# Recognizing a strand surface and its flanking helix on a Sporolactobacillaceae protein

The target, a cytosolic protein from Sporolactobacillaceae or possibly one domain of it, poses a problem of mixed chemistry. Its β-strands interleave valines with serines and threonines, a neighboring helix presents leucine and phenylalanines, and charges of both signs lie among and around them. A binder has to cover the nonpolar patches while finding partners for the polar groups it takes out of water.

Target sequence: MGMMSKLSAFFNSHVETSERNEDETLRTHYYKTTKDKLMDGIQSLIASEERFSLLDASKERGEISVNVVRGKKGFLVITVVNVRPFKTSVDISFTVEKGMNLGYGQKMIRQFYQRLDKEYTFVGVGINEQ

Starting design, a 71-residue helical minibinder: MESDEEIERRLAAARLRRRVRELIRYARRYAAPADQEEVRELKQQFKNIPPDDEESEEALAIQRRLFAILA

This is the structural model for those sequences.
Amino acid sequence: MGMMSKLSAFFNSHVETSERNEDETLRTHYYKTTKDKLMDGIQSLIASEERFSLLDASKERGEISVNVVRGKKGFLVITVVNVRPFKTSVDISFTVEKGMNLGYGQKMIRQFYQRLDKEYTFVGVGINEQ
Amino acid sequence: MESDEEIERRLAAARLRRRVRELIRYARRYAAPADQEEVRELKQQFKNIPPDDEESEEALAIQRRLFAILA
């Protein structure tokens, strides 16, 4: 026994965006807006969907934590970082509560980004993109 | 003006903090009963990290302990 550690199970249940993600659709999104506006808009998006239950939001830390309570349940964390004047990043990670992710979290993240892309001016997937 | 390397460090720090929060949540659910008091203590330590600390040796130390608890 012990062939699958709890730590290995965590990484199999976890998906996150990143600046240089091999999956281009999971690369960090940047928007031409302020951190405060994005934080407010993301909280409104969370409140508009029954599948989400807000756990915590900190504008000071740029972090929002969310329970996903319908469908494939889990824990969603969103970080918002102002990187340059009017260039603000949004990164998202999701950990499914039980079992493996199996593409669900990736799809959720892509849908989340699609909604943000409609509300804010998308400026790229990298620090240096114009 | 902040350099690209400085920005990337801030983003990496945010990623570390995000992962630690998820690990704490996971460990609260799945760590052995004998380890649960330590998980609660690590959660409190994490909450006490100053919000303006872009590079946190304490967050890295917490991650290492959570890795060991879940190993």

All structures and changes in binding described here are computed, not measured. Each trial edits the reference, meaning the best design so far, and is compared with it. Edited positions always belong to the binder.

## 1. I49L

In complex with the target, the I49L variant is predicted to bind about as favorably as the reference. This loop residue hydrogen-bonds to target R61 through its backbone, and leucine does the same. A main-chain bond is plausibly indifferent to the swap between isomers. The starting design remains the reference.

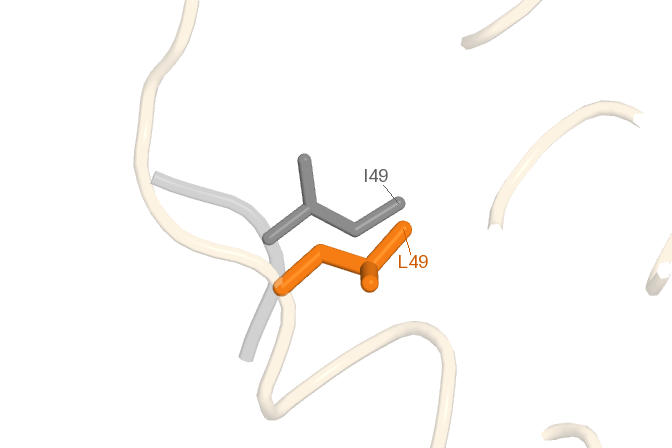
Close-up of I49L, with the old side chain gray and the new one orange; target residues, blue in these close-ups, are here too distant to be drawn. Here and below, any dashes link polar atoms that lie close in one sampled model; the text follows the consensus of the predictions, so the two can differ.

## 2. L70A

Predicted affinity following L70A turns out lower. L70, in the binder's third helix, rests against target K6 and L7 and forms backbone-to-backbone hydrogen bonds with them. Alanine only grazes K6. The larger side chain probably both buries nonpolar surface and holds the two main chains together, so leucine stays.

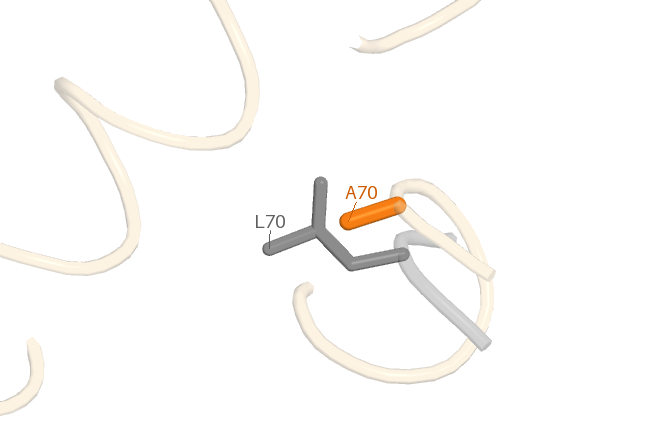
Close-up of L70A, with the old binder laid onto the new pose and no target residue near enough to be drawn.

## 3. M1F/E8L/A32V/L70M

If M1F/E8L/A32V/L70M is made, the binder is expected to bind the target less well. Methionine preserves the contacts of L70, and positions 1 and 32 remain at the fringe. In the first helix, L8 still touches target I127 but cannot form the salt bridge that E8 makes with target R20. That loss is a plausible cause, though it is not isolated. The set is dropped.

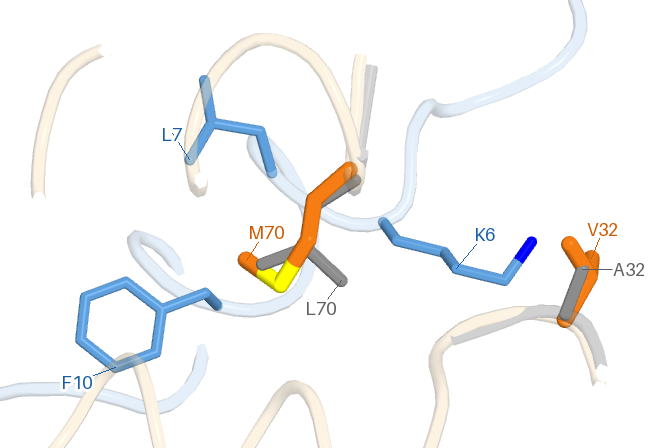
Close-up of L70M and A32V with target K6, L7 and F10.

## 4. I7W/P51A/F67E/A71L

The I7W/P51A/F67E/A71L variant is predicted to bind less favorably than the reference. Binder I7 nestles among target V83, R84 and I127, whereas tryptophan engages only V83, adding a hydrogen bond to its backbone. F67E puts a charge beside target L7 and gives up contact with target F11. A51 keeps the proline's contacts, and L71 reaches target L7. Disruption of either nonpolar patch could account for the result, and no edit is kept.

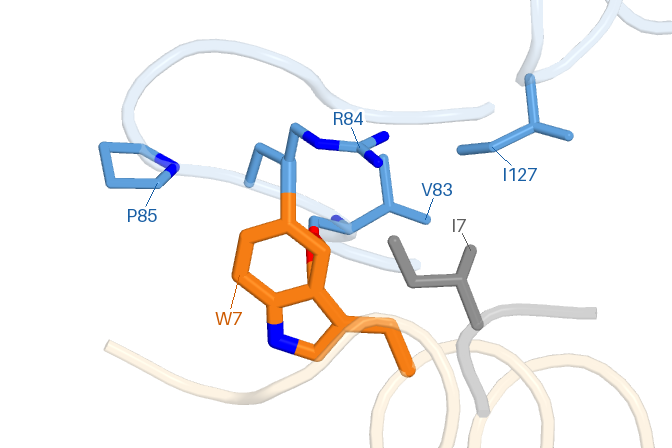
Close-up of I7W with target V83, R84, P85 and I127.

## 5. F67Y

Computed affinity following F67Y is essentially unchanged. Tyrosine in the third helix covers target L7 and F11 just as phenylalanine does. The ring seems to be the useful feature, with the hydroxyl tolerated but unrewarded. F67 is retained.

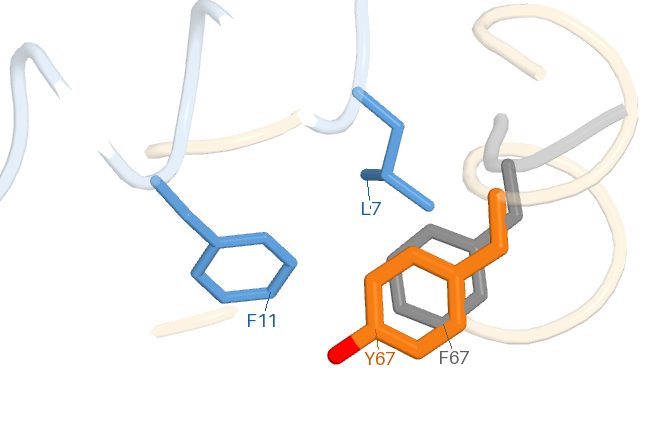
Close-up of F67Y with target L7 and F11.

## 6. E22Y

With E22Y, the binder is predicted to bind far worse. E22, in the first helix, lies against target F10, F75 and V77 and hydrogen-bonds to target H14, S93 and T95. Tyrosine touches more of the target and bonds to the strand backbone, but loses the bonds to H14 and T95. The ring may be too bulky for this space, in which case its many contacts reflect crowding. The edit is rejected.

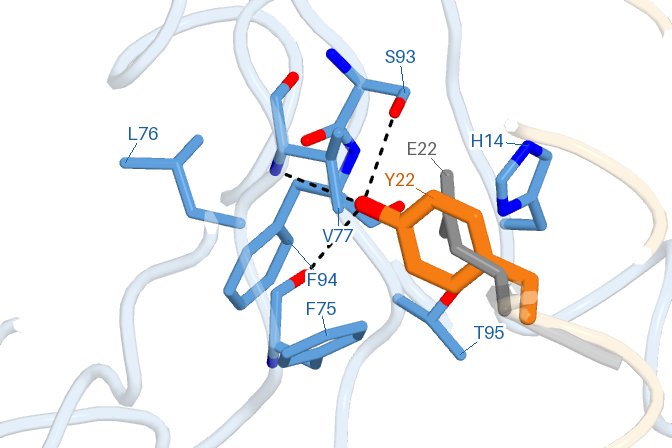
Close-up of E22Y with target H14, F75, V77 and S93 to T95.

## 7. R18H

The R18H variant is computed to bind less favorably than the reference. From the first helix, R18 lies across target V77, T79 and S93 and hydrogen-bonds to the latter two. Histidine keeps those bonds and adds others to the strand backbone, so the contacts alone do not explain the decline. Arginine's flexibility and positive charge may suit a surface with target D91 and E16 nearby. R18 stays.

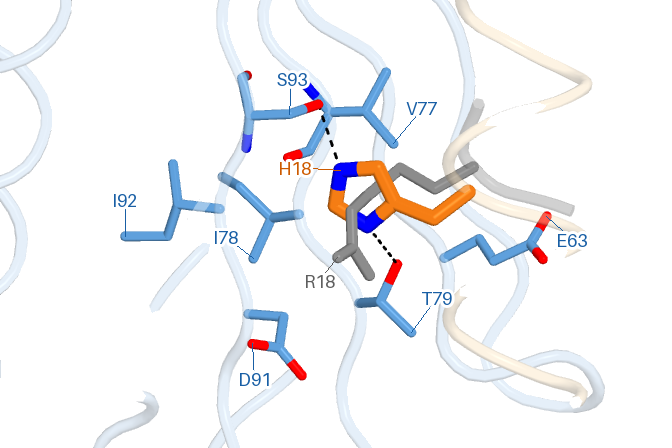
Close-up of R18H with target V77, T79, D91 and S93.

## 8. R15V

Affinity following R15V is predicted to fall. R15 only brushes target E16 and S18, and valine only E16, so little direct contact is lost. The edit does remove a positive charge near an acidic patch, and it places a β-branched residue, a poorer helix former, in the first helix. Either could matter, and arginine is kept.

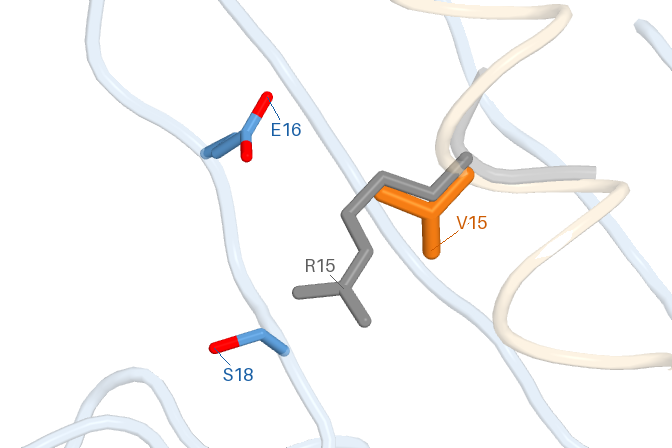
Close-up of R15V with target E16 and S18.

## 9. I7A

If I7A is made, the binder is expected to bind worse. Alanine reaches target V83 but not R84 or I127, and the backbone hydrogen bond from binder E2 to target R84 also disappears. Tryptophan gave up the same partners in trial 4, which suggests that a mid-sized aliphatic side chain fits best. The reference is unchanged.

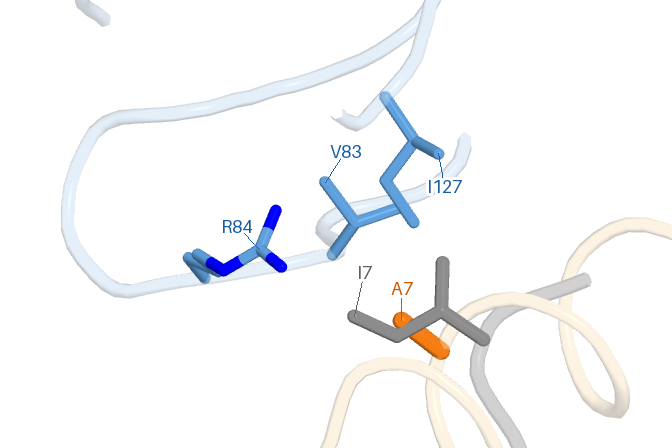
Close-up of I7A with target V83, R84 and I127.

## 10. K47E

The K47E variant is predicted to bind more favorably than the reference. Position 47, in the second helix, has only a glancing contact with target R61 before and after. Reversing the charge may turn a distant repulsion into an attraction, although no salt bridge appears. Binder E22 also shifts, trading its hydrogen bond to target S93 for one to the F94 backbone. The K47E design becomes the reference.

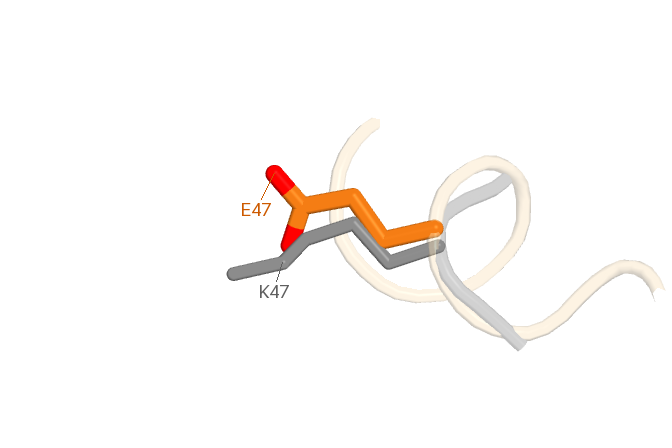
Close-up of K47E, with no target residue near enough to be drawn.

## 11. D4E/L11S/R18S/L70Y

Predicted affinity following D4E/L11S/R18S/L70Y turns out much lower. E4 loses the salt bridge to target R84, and S11 largely uncovers target V81 and V83. S18 still bonds to target S93 but no longer reaches T79 or D91. Y70 touches target K6 and L7 without leucine's backbone bonds. With losses all along the interface, no single edit can be blamed, and none is kept.

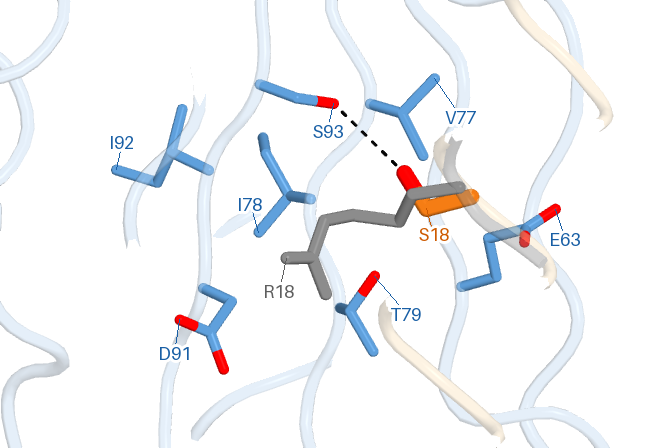
Close-up of R18S with target V77, T79, D91 and S93.

## 12. Y26N

With Y26N, the binder is predicted to bind less well. Y26, in the first helix, lies against target F10 and T95 and hydrogen-bonds to the F10 backbone. Asparagine retains only some contact with F10. It is probably too short and polar to bridge the target's helix and strand as the ring does, so tyrosine stays.

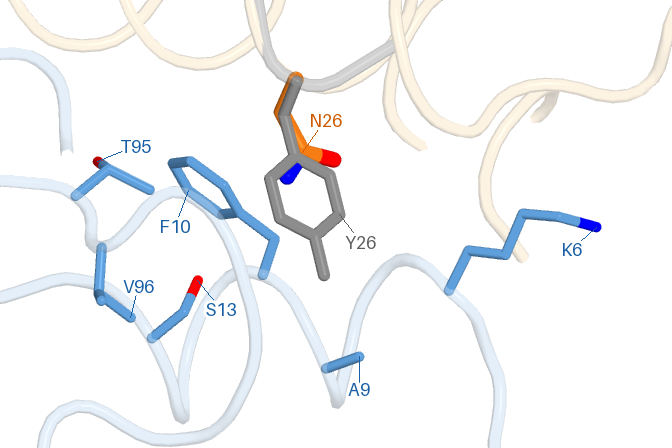
Close-up of Y26N with target K6, A9, F10 and T95.

## 13. E2L/E22S/R25W/D52G

The E2L/E22S/R25W/D52G variant is computed to bind more favorably than the reference. In the first helix, W25 keeps arginine's hydrogen bond to target N67 and its contact with F75, and spreads onto G74, T95 and E97. S22 gives up glutamate's hydrogen bonds and touches only target F10. L2 loses the backbone bond to target R84, and loop position 52 has no lasting contact either way. Elsewhere, binder R15 pairs with target E16, and binder E55 with target R61.

The indole's broad coverage may help, as may no longer burying a carboxylate at position 22, but neither is tested alone. All four edits enter the new reference.

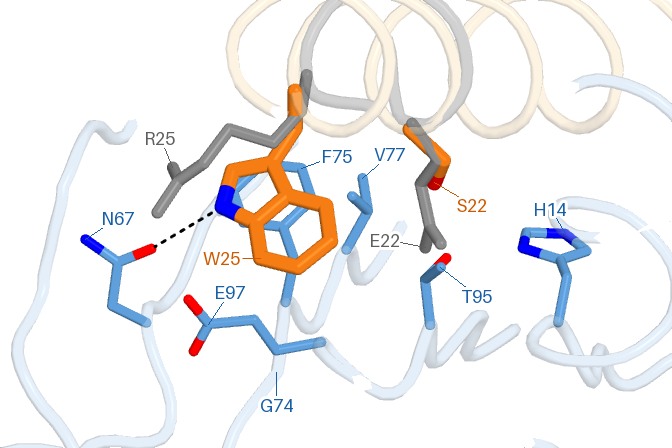
Close-up of E22S and R25W with target H14, N67, F75, T95 and E97.

## 14. D4V/R18P/A31L/E55D

Computed affinity following D4V/R18P/A31L/E55D drops sharply. V4 cannot pair with target R84, and the shorter D55 loses the salt bridge to target R61. P18 retains only the contact with target V77, and proline is likely to distort the first helix. L31 gains a contact with target K6, apparently too little to compensate. The set is discarded.

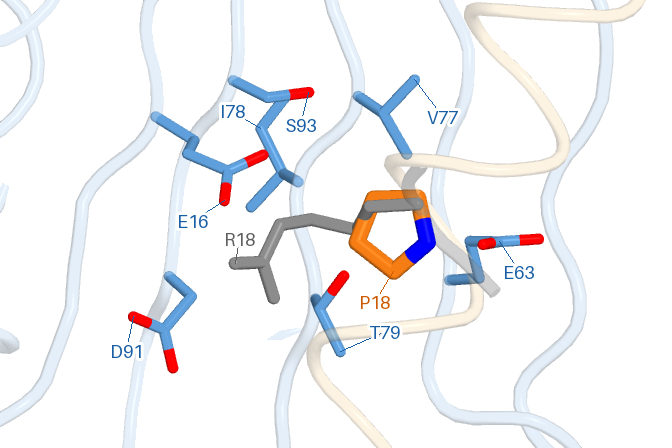
Close-up of R18P with target V77, T79, D91 and S93.

## 15. R18I

If R18I is made, the binder is expected to bind worse. Isoleucine still covers target V77, T79 and D91 but cannot hydrogen-bond to T79 or S93, and the binder's salt bridges from R15 to target E16 and from E55 to target R61 lapse. Together with R18H, this suggests that neither nonpolar contact nor hydrogen bonding is enough without arginine's reach and charge. R18 is retained.

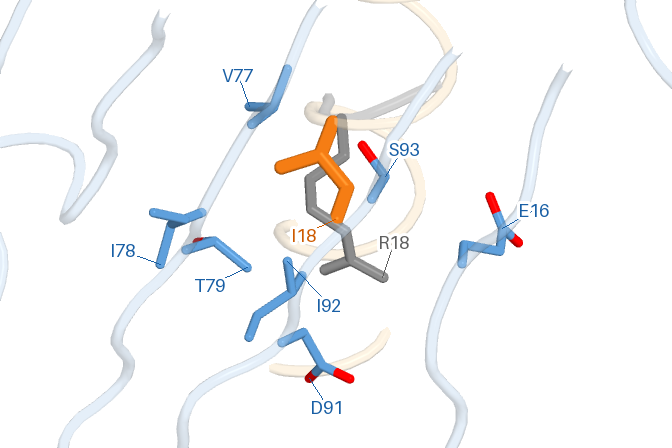
Close-up of R18I with target V77, T79, D91 and S93.

## 16. E8G/R10E/A14P/R17E

The E8G/R10E/A14P/R17E variant is predicted to bind less favorably than the reference. G8 loses target R20 and I127, and position 10 loses its already faint contact. R17E exchanges one like-charge neighbor, target R61, for another, target E63. P14 adds contact with target V81, but proline and glycine both tend to destabilize a helix, and binder I7 and L11 slip from their valine partners. The causes cannot be separated, and the reference stands.

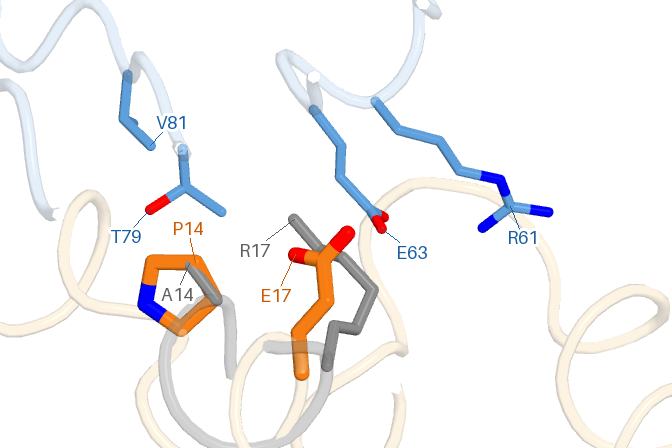
Close-up of R17E and A14P with target R61, E63, T79 and V81.

## 17. I49Q

Predicted affinity following I49Q is about the same. Glutamine keeps the backbone hydrogen bond to target R61, as leucine did, and the lapse of the salt bridge between binder E55 and that arginine carries no evident net cost. This loop position appears to accept polar and nonpolar side chains alike. I49 stays.

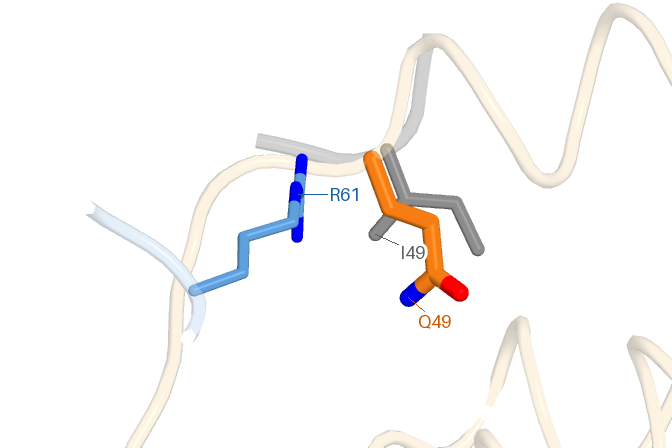
Close-up of I49Q with target R61.

## 18. R18Y/W25R/Y30D/A71T

With R18Y/W25R/Y30D/A71T, the binder is predicted to bind far worse. Y18 covers the strands and bonds to the target T17 backbone, but no longer to T79 or S93. R25 keeps target N67 and F75 while surrendering the indole's wider footprint. D30 loses the hydrogen bonds of Y30 to target K6 and the E97 backbone, and T71 remains peripheral. Several losses probably combine, and none of the edits is kept.

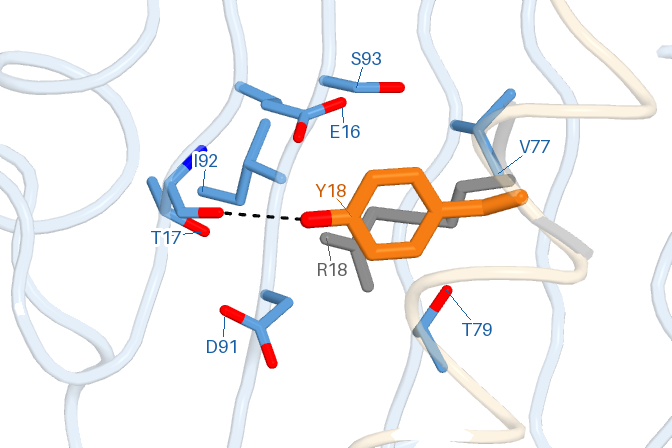
Close-up of R18Y with target E16, T17, T79 and S93.

## The final design and what the target asks of a binder

The best design is that of trial 13. It carries E2L/E22S/R25W/K47E/D52G, is predicted to bind better than the start, and has a confidently modelled interface.

Final sequence: MLSDEEIERRLAAARLRRRVRSLIWYARRYAAPADQEEVRELKQQFENIPPGDEESEEALAIQRRLFAILA

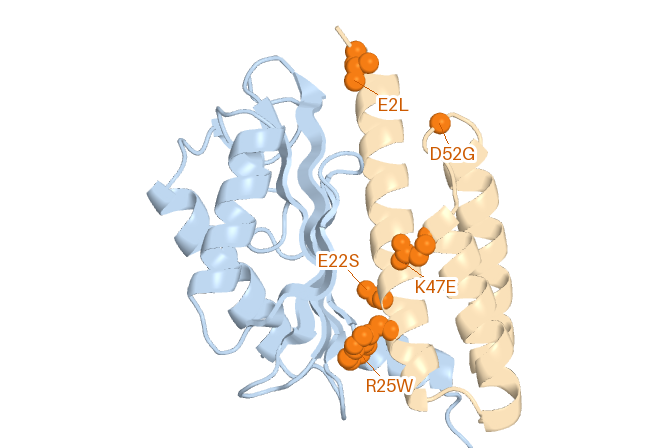
The whole final complex, with the target pale blue, the binder pale orange and the side chains that differ from the start as orange spheres.

The predictions favor a long first helix laid across the target's strands. Single edits support isoleucine at binder position 7 against target V83, R84 and I127, arginine at 15 near target E16, arginine at 18 over target T79, D91 and S93, and tyrosine at 26 between target F10 and T95. A small residue at 22 with tryptophan at 25 is favored too, though only as part of a combined change. On the target's helix, the models prefer leucine at binder position 70 and accept phenylalanine or tyrosine at 67.

Around the rim, the predictions favor glutamate over lysine at binder position 47, near target R61, while position 49 works through its backbone and tolerates substitution. Evidence from combined edits also supports keeping binder D4 and E8 opposite target R84 and R20, L11 against target V81, and Y30 beside target E97.

The predictions weigh against truncating the nonpolar anchors, replacing R18 or forcing a large ring into position 22 and, less directly, against proline or glycine in the first helix. More contacts do not by themselves improve predicted binding: the size and charge of each side chain have to suit the surface it covers.